Scientist: Which surface does this minibinder cover on its target, a DUF2312 domain-containing protein from Gammaproteobacteria?

Target: MTENERLAERFEELDARISGLEAQLTESTELSIDQTLPEASAIARDLLRAYAEHGGKDMPDTDDLLETQKAFVKGDPSLNAVRDNVRELVYYRNCIDMDRRDALPKAAERMAVRTARHIYLYLRTRAAQEGRLD

Starting binder: SVEELVELALRGDEKFAEEVRKIIADPELLEREAEELANYLAEKYKVPKELAENVVDLGIDRFAYLPPKNSSEIIAKFAGNIRGLEELSQ

Backbone model:
Amino acid sequence: MTENERLAERFEELDARISGLEAQLTESTELSIDQTLPEASAIARDLLRAYAEHGGKDMPDTDDLLETQKAFVKGDPSLNAVRDNVRELVYYRNCIDMDRRDALPKAAERMAVRTARHIYLYLRTRAAQEGRLD
Amino acid sequence: SVEELVELALRGDEKFAEEVRKIIADPELLEREAEELANYLAEKYKVPKELAENVVDLGIDRFAYLPPKNSSEIIAKFAGNIRGLEELSQ
Repeated sequence: MTENERLAERFEELDARISGLEAQLTESTELSIDQTLPEASAIARDLLRAYAEHGGKDMPDTDDLLETQKAFVKGDPSLNAVRDNVRELVYYRNCIDMDRRDALPKAAERMAVRTARHIYLYLRTRAAQEGRLD
Repeated sequence: SVEELVELALRGDEKFAEEVRKIIADPELLEREAEELANYLAEKYKVPKELAENVVDLGIDRFAYLPPKNSSEIIAKFAGNIRGLEELSQ
């Protein structure tokens, strides 16, 4: 399997994970940020890592989304196009960790998932334009 | 026009927020304007329709779920996503 086929397969796997969260939001009015944010953040981290490693970047051995984002943009400022999207997820986490849930938007559980969908669509589109998925 | 809305957002003009809130208040208008805006962005920046749709939907959610006093921040985030589309078009 080529490196391009591996990236395409990885994006398909991540798309399925996002679709799973989206389906849960449609089917349940009781889904909370505690149920969506960990998976949305993990998806975002995995998207950044997959894209960067396919491009030849040595990514640090970390599970942390913010540290992954910092390494992701190093040496390529055009990748800052998704920085604010990633930082929004980190902001939600910080609100929860600091017991400041009053600072979250009302539909944070939906916004977290839609933010992950945006990062996916953006990076998939960019990878396709760069000839990295064929 | 959706072209004018995009120009307002890119300039950081508070009129963008005023117009979007009028659109959100009318469900039939919202459905039409959201579709037109997504079509416009996809055609202008040569990006997949699904990506343009998600940019629009995320912007709508931010205006629907954040207080009006945050308008300049919300406009900046929407403009940032549009600038991301512009980068893909190059």

Colleague: A mostly helical face. The binder's helix 4 runs from the target's A107, past R114, to L121, Y122 and T125. Its helix 5 reaches the target's S78, N85, E88 and Y122 to Q129. The structures and outcomes are all computed, with nothing measured in a lab. Each mutant is built on the best design so far, the incumbent, and compared with it.

Scientist: What do E50L and L51F do, in helix 4?

Colleague: The mutant ranks far worse. L50 only grazes the target's L121, where glutamate packed. F51 gains the target's H118 but gives up T125, as does the binder's P48.

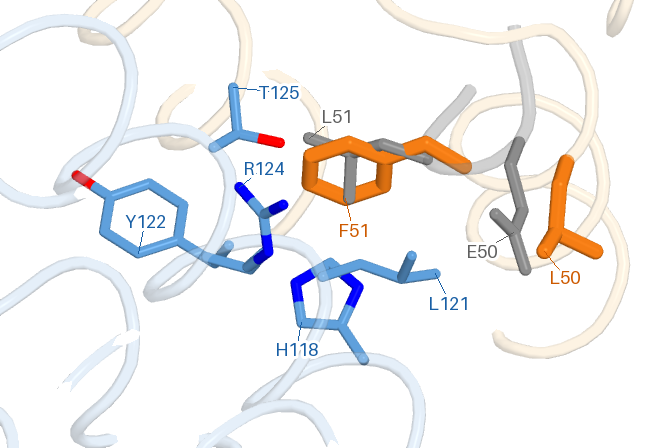
L51F and E50L near the target's H118, L121, Y122 and T125, with old side chains gray, new ones orange and target residues blue. Each close-up shows one of several predicted models, with close polar atoms joined by dashes; a bond that most other predictions lack is treated as absent in the text.

Scientist: And D61E with Y65F, farther along that helix?

Colleague: That ranks better and becomes the incumbent. The longer E61 keeps the salt bridge to the target's R114. Where tyrosine touched only the target's A107, F65 adds K106, R110 and M111, plus a backbone hydrogen bond to K106. The binder's N54 also gains a hydrogen bond to R114. Either change could be responsible.

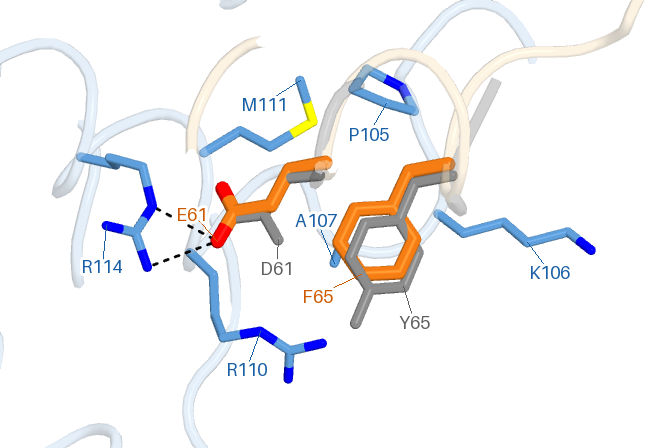
Y65F and D61E beside the target's K106, A107, M111 and R114.

Scientist: What about L51F alone?

Colleague: A large predicted loss. Phenylalanine keeps leucine's partners, the target's L121, Y122 and T125, and adds H118. But the binder's P48 leaves T125, and N54 loses its new hold on R114. The bigger side chain may displace its neighbours.

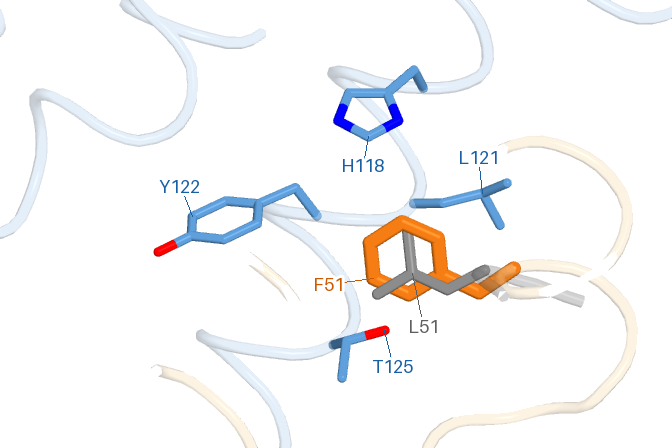
L51F among the target's H118, L121, Y122 and T125.

Scientist: Suppose we combine K46Q in the loop, E61R, F65R, and N81K in helix 5?

Colleague: It ranks worse. R61 loses the bridge to the target's R114, and R65 sits near that same positive charge, suggesting repulsion. K81 trades a hydrogen bond to the target's N85 for a salt bridge to its D84. Q46 loses only a faint touch.

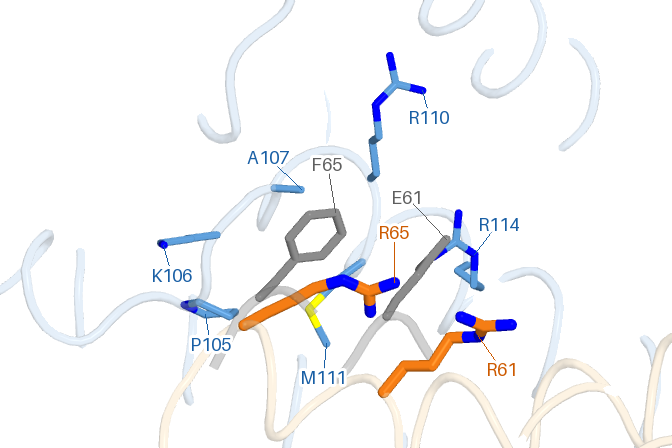
F65R and E61R near the target's K106, R110, M111 and R114.

Scientist: How do N54Y, L58N, E61W and G84Y fare?

Colleague: Far worse, with no reliable pose to inspect. In the incumbent, N54, L58 and E61 all meet the target's R114, and G84's backbone hydrogen-bonds to its Y122. Added bulk and lost charge are plausible causes.

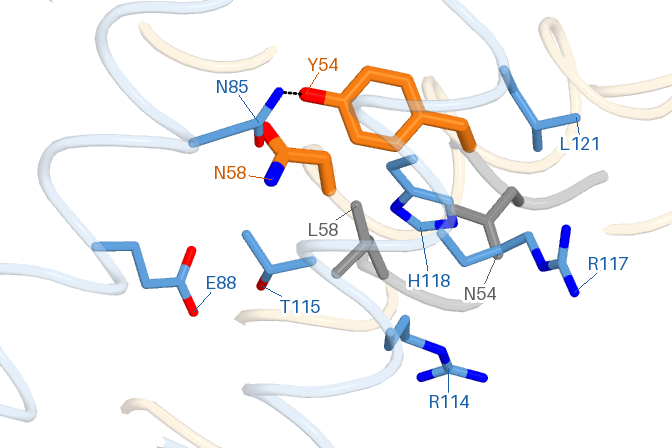
N54Y and L58N with the target's R114, R117, H118 and L121.

Scientist: Take E50S, N54Q, E61K and F65V.

Colleague: The predicted loss is large. Q54 still packs but lacks asparagine's hydrogen bonds to the target's R114, and K61 has no lasting partner. The smaller S50 and V65 merely brush the target's L121 and K106, respectively. Contacts thin out all along helix 4.

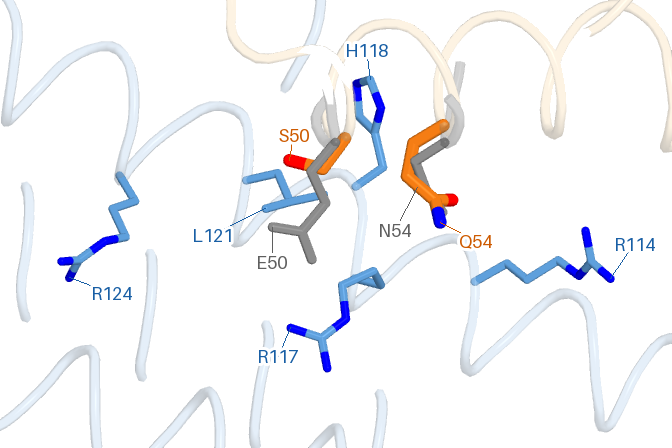
N54Q and E50S facing the target's R114, R117, H118 and L121.

Scientist: What happens with N54Y and L58F?

Colleague: This mutant ranks far worse. Y54 lies against the target's R114, R117, H118 and L121 without asparagine's hydrogen bonds. F58 loses leucine's packing on R114 and hardly reaches H118. Large rings a helical turn apart may fit poorly here.

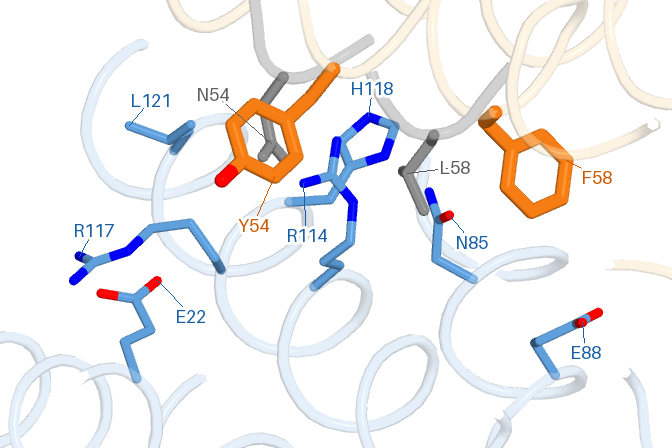
N54Y and L58F near the target's N85, R114, H118 and L121.

Scientist: And P48G, E61D, F65I and E87K?

Colleague: They bring a large predicted loss. G48 lets go of the target's T125, I65 loses the backbone bond to K106, and K87 loosens on the target's S78. D61 still bridges to R114, so that pairing alone evidently isn't enough.

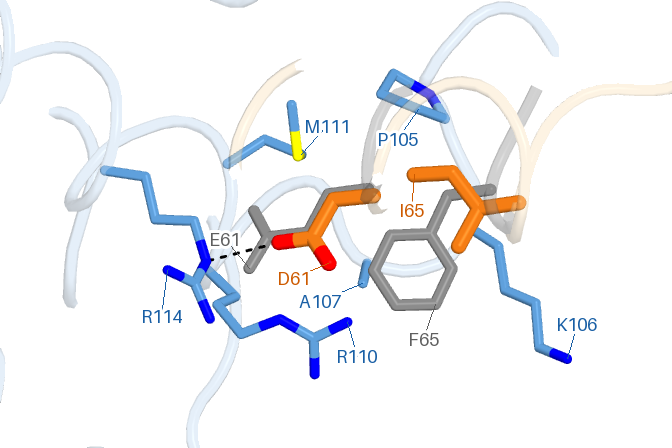
F65I and E61D beside the target's P105, K106, M111 and R114.

Scientist: What does E61Y do by itself?

Colleague: It ranks far worse. Uncharged tyrosine cannot replace the salt bridge and just skims the target's R114, while the binder's N54 and D57 also lose contacts there. The acid probably helps seat this whole stretch.

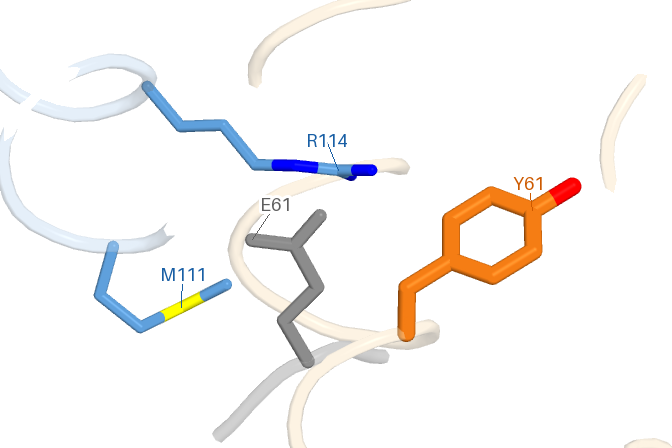
E61Y beside the target's M111 and R114.

Scientist: How about L51T with R62L?

Colleague: The pair ranks far worse. T51 hydrogen-bonds to the target's T125 but no longer packs on it or Y122. L62 touches the target's M111, as arginine did. Threonine may be too short to cover this patch, though its effect isn't isolated.

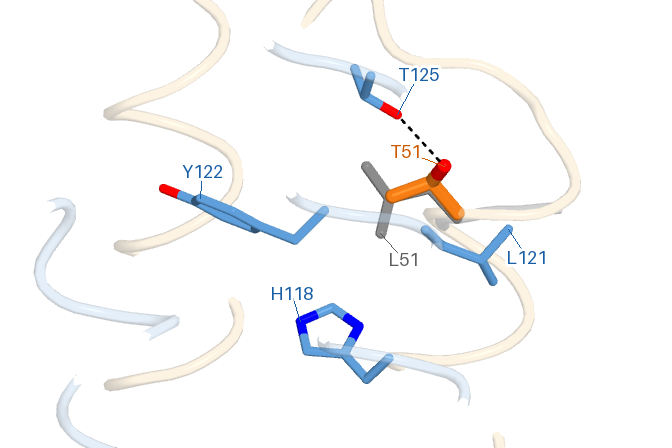
L51T facing the target's L121, Y122 and T125.

Scientist: What about N54H, in the middle of helix 4?

Colleague: A predicted gain, making it the incumbent. Histidine keeps the hydrogen bond to the target's R114 backbone, adds one to H118's backbone and extends its packing to R117. Asparagine's other bond to R114 goes, as does the salt bridge from the binder's D57. A compact ring that both packs and hydrogen-bonds seems to suit this spot.

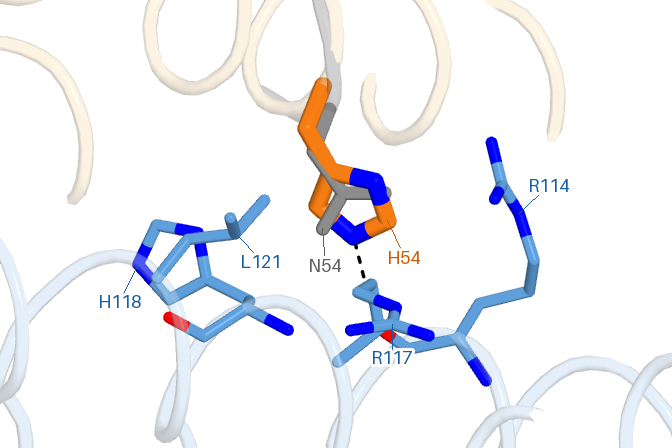
N54H against the target's R114, R117, H118 and L121.

Scientist: And F65Y with L66Y, where helix 4 meets a loop?

Colleague: That ranks worse. Y66 leaves leucine's partner, the target's P105, and takes over K106, A107 and M111, while Y65 loses its hold. The binder's H54 also loses its bonds to the target's backbone. The tyrosines may compete for one patch.

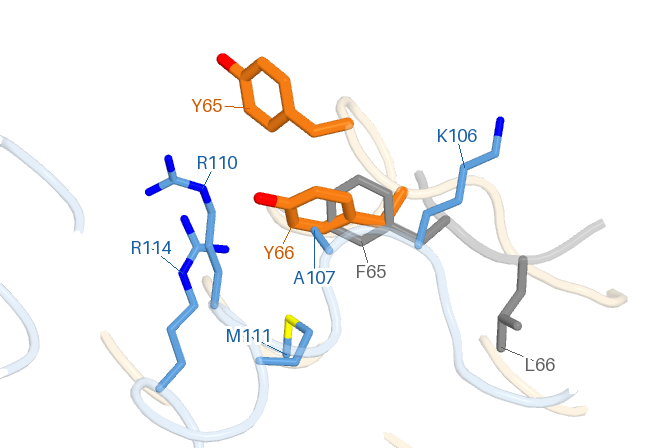
F65Y and L66Y near the target's K106, A107 and M111, with the old binder laid onto the new pose.

Scientist: What comes of E61N?

Colleague: A large predicted loss. In this incumbent, glutamate bridges to the target's R110 and R114 and packs on M111. Shorter, neutral asparagine keeps none of that, and H54's bonds to the target's backbone vanish too. Polarity without charge appears insufficient.

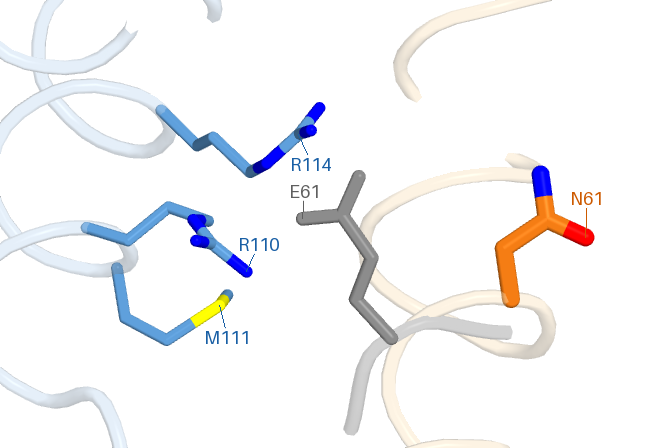
E61N near the target's R110, M111 and R114.

Scientist: And E31R, in helix 3?

Colleague: It ranks about the same, so the incumbent stays. Neither side chain has a lasting contact with the target, which probably explains why reversing the charge matters so little.

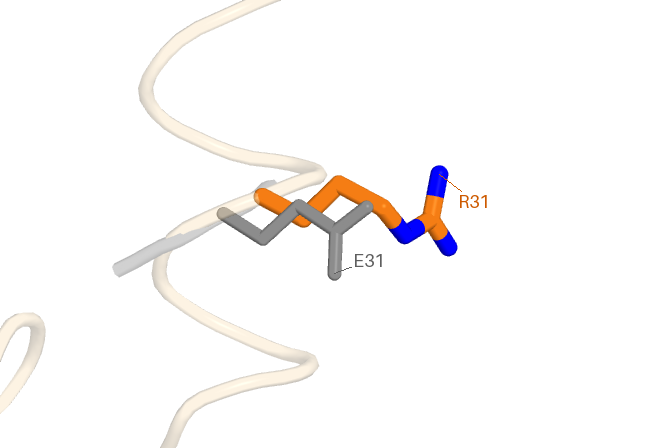
E31R, with no target residue close enough to draw.

Scientist: What if E50I and L51I join E87D and L88N in helix 5?

Colleague: The mutant ranks far worse, and its pose is too uncertain to read. The incumbent's L51 and L88 both pack on the target's Y122 and T125, with E50 on its L121 and E87 on its S78. Reshaping one leucine and making the other polar may undo that cluster.

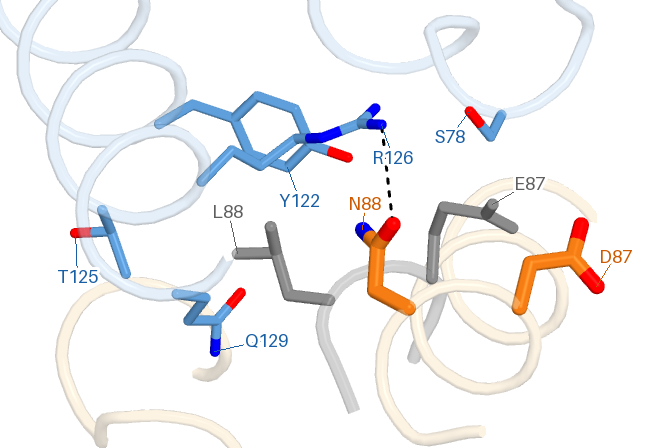
L88N and E87D with the target's S78, Y122, T125, R126 and Q129.

Scientist: How do L66W and L88Y compare?

Colleague: They rank far worse. W66 keeps the target's P105 and adds M111, but Y88 loses leucine's packing on Y122 and its backbone bond to Q129. The binder's E61 also loses its bridge to R114. Bulk at opposite ends of the interface may shift the fit between them.

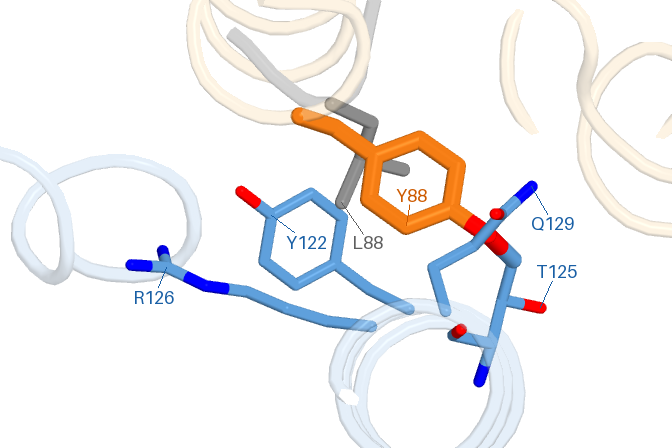
L88Y beside the target's Y122, T125, R126 and Q129.

Scientist: What about L51H, I60F, R62Y and F65Y, all in helix 4?

Colleague: Together they rank better and are carried forward. H51 keeps leucine's packing on the target's L121, Y122 and T125 and adds a hydrogen bond to T125. Y62 swaps a salt bridge with the target's E88 for packing on M111. Y65 keeps phenylalanine's packing and forms a backbone bond to K106. Position 60 has no stable target contact before or after. No change can be credited individually.

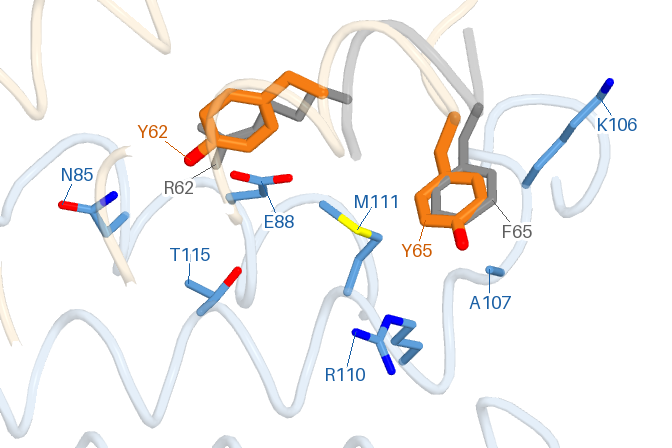
F65Y and R62Y near the target's E88, K106, A107 and M111.

Scientist: And Y62F with E87Y?

Colleague: There is no clear predicted gain or loss, so the incumbent stands. F62 still packs on the target's M111, suggesting the hydroxyl is dispensable. Y87 rests on the target's S78, giving up glutamate's hydrogen bond to Y122 and salt bridge to R126. The contacts don't explain why that costs so little.

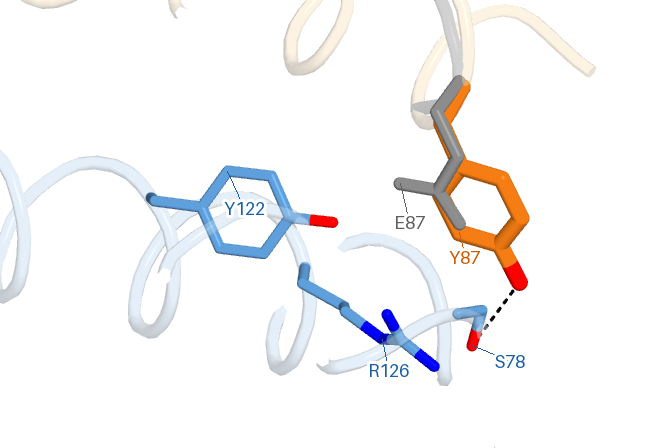
E87Y near the target's S78, Y122 and R126.

Scientist: Which design is best overall?

Colleague: The one carrying L51H, N54H, I60F, D61E and R62Y, with position 65 back at tyrosine. It ranks far better than the start, and its predicted interface is confident.

Final binder: SVEELVELALRGDEKFAEEVRKIIADPELLEREAEELANYLAEKYKVPKEHAEHVVDLGFEYFAYLPPKNSSEIIAKFAGNIRGLEELSQ

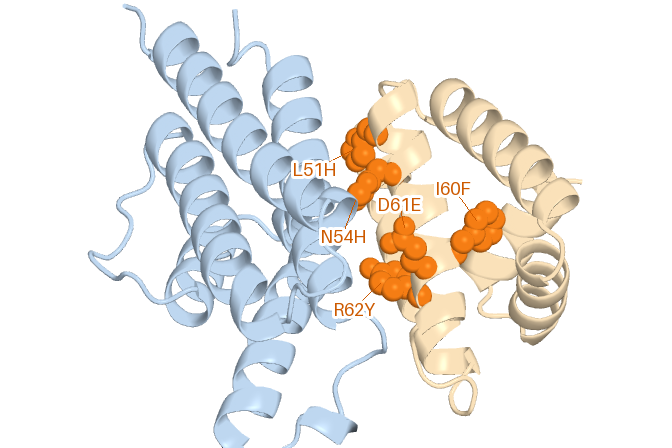
The whole final complex, with the target pale blue, the binder pale orange and side chains that differ from the start as orange spheres.

Scientist: So what does this target want from a binder?

Colleague: The predictions favor an acid at binder position 61, glutamate in the best design, facing the target's R110 and R114. They favor histidine at 54, packing and hydrogen-bonding around the target's R114 and H118. Those preferences have support from single changes.

Less directly, they favor histidine or leucine at 51 and leucine at 88 against the target's Y122 and T125, with proline at 48 alongside. Phenylalanine or tyrosine at 62 and 65 suits the target's M111 and the loop before it.

The clearest things to avoid are phenylalanine at 51 and losing the negative charge at 61. Positive residues facing the target's arginines, and large rings at 58, 66 or 88, also look unfavorable, though they appear only in combined changes.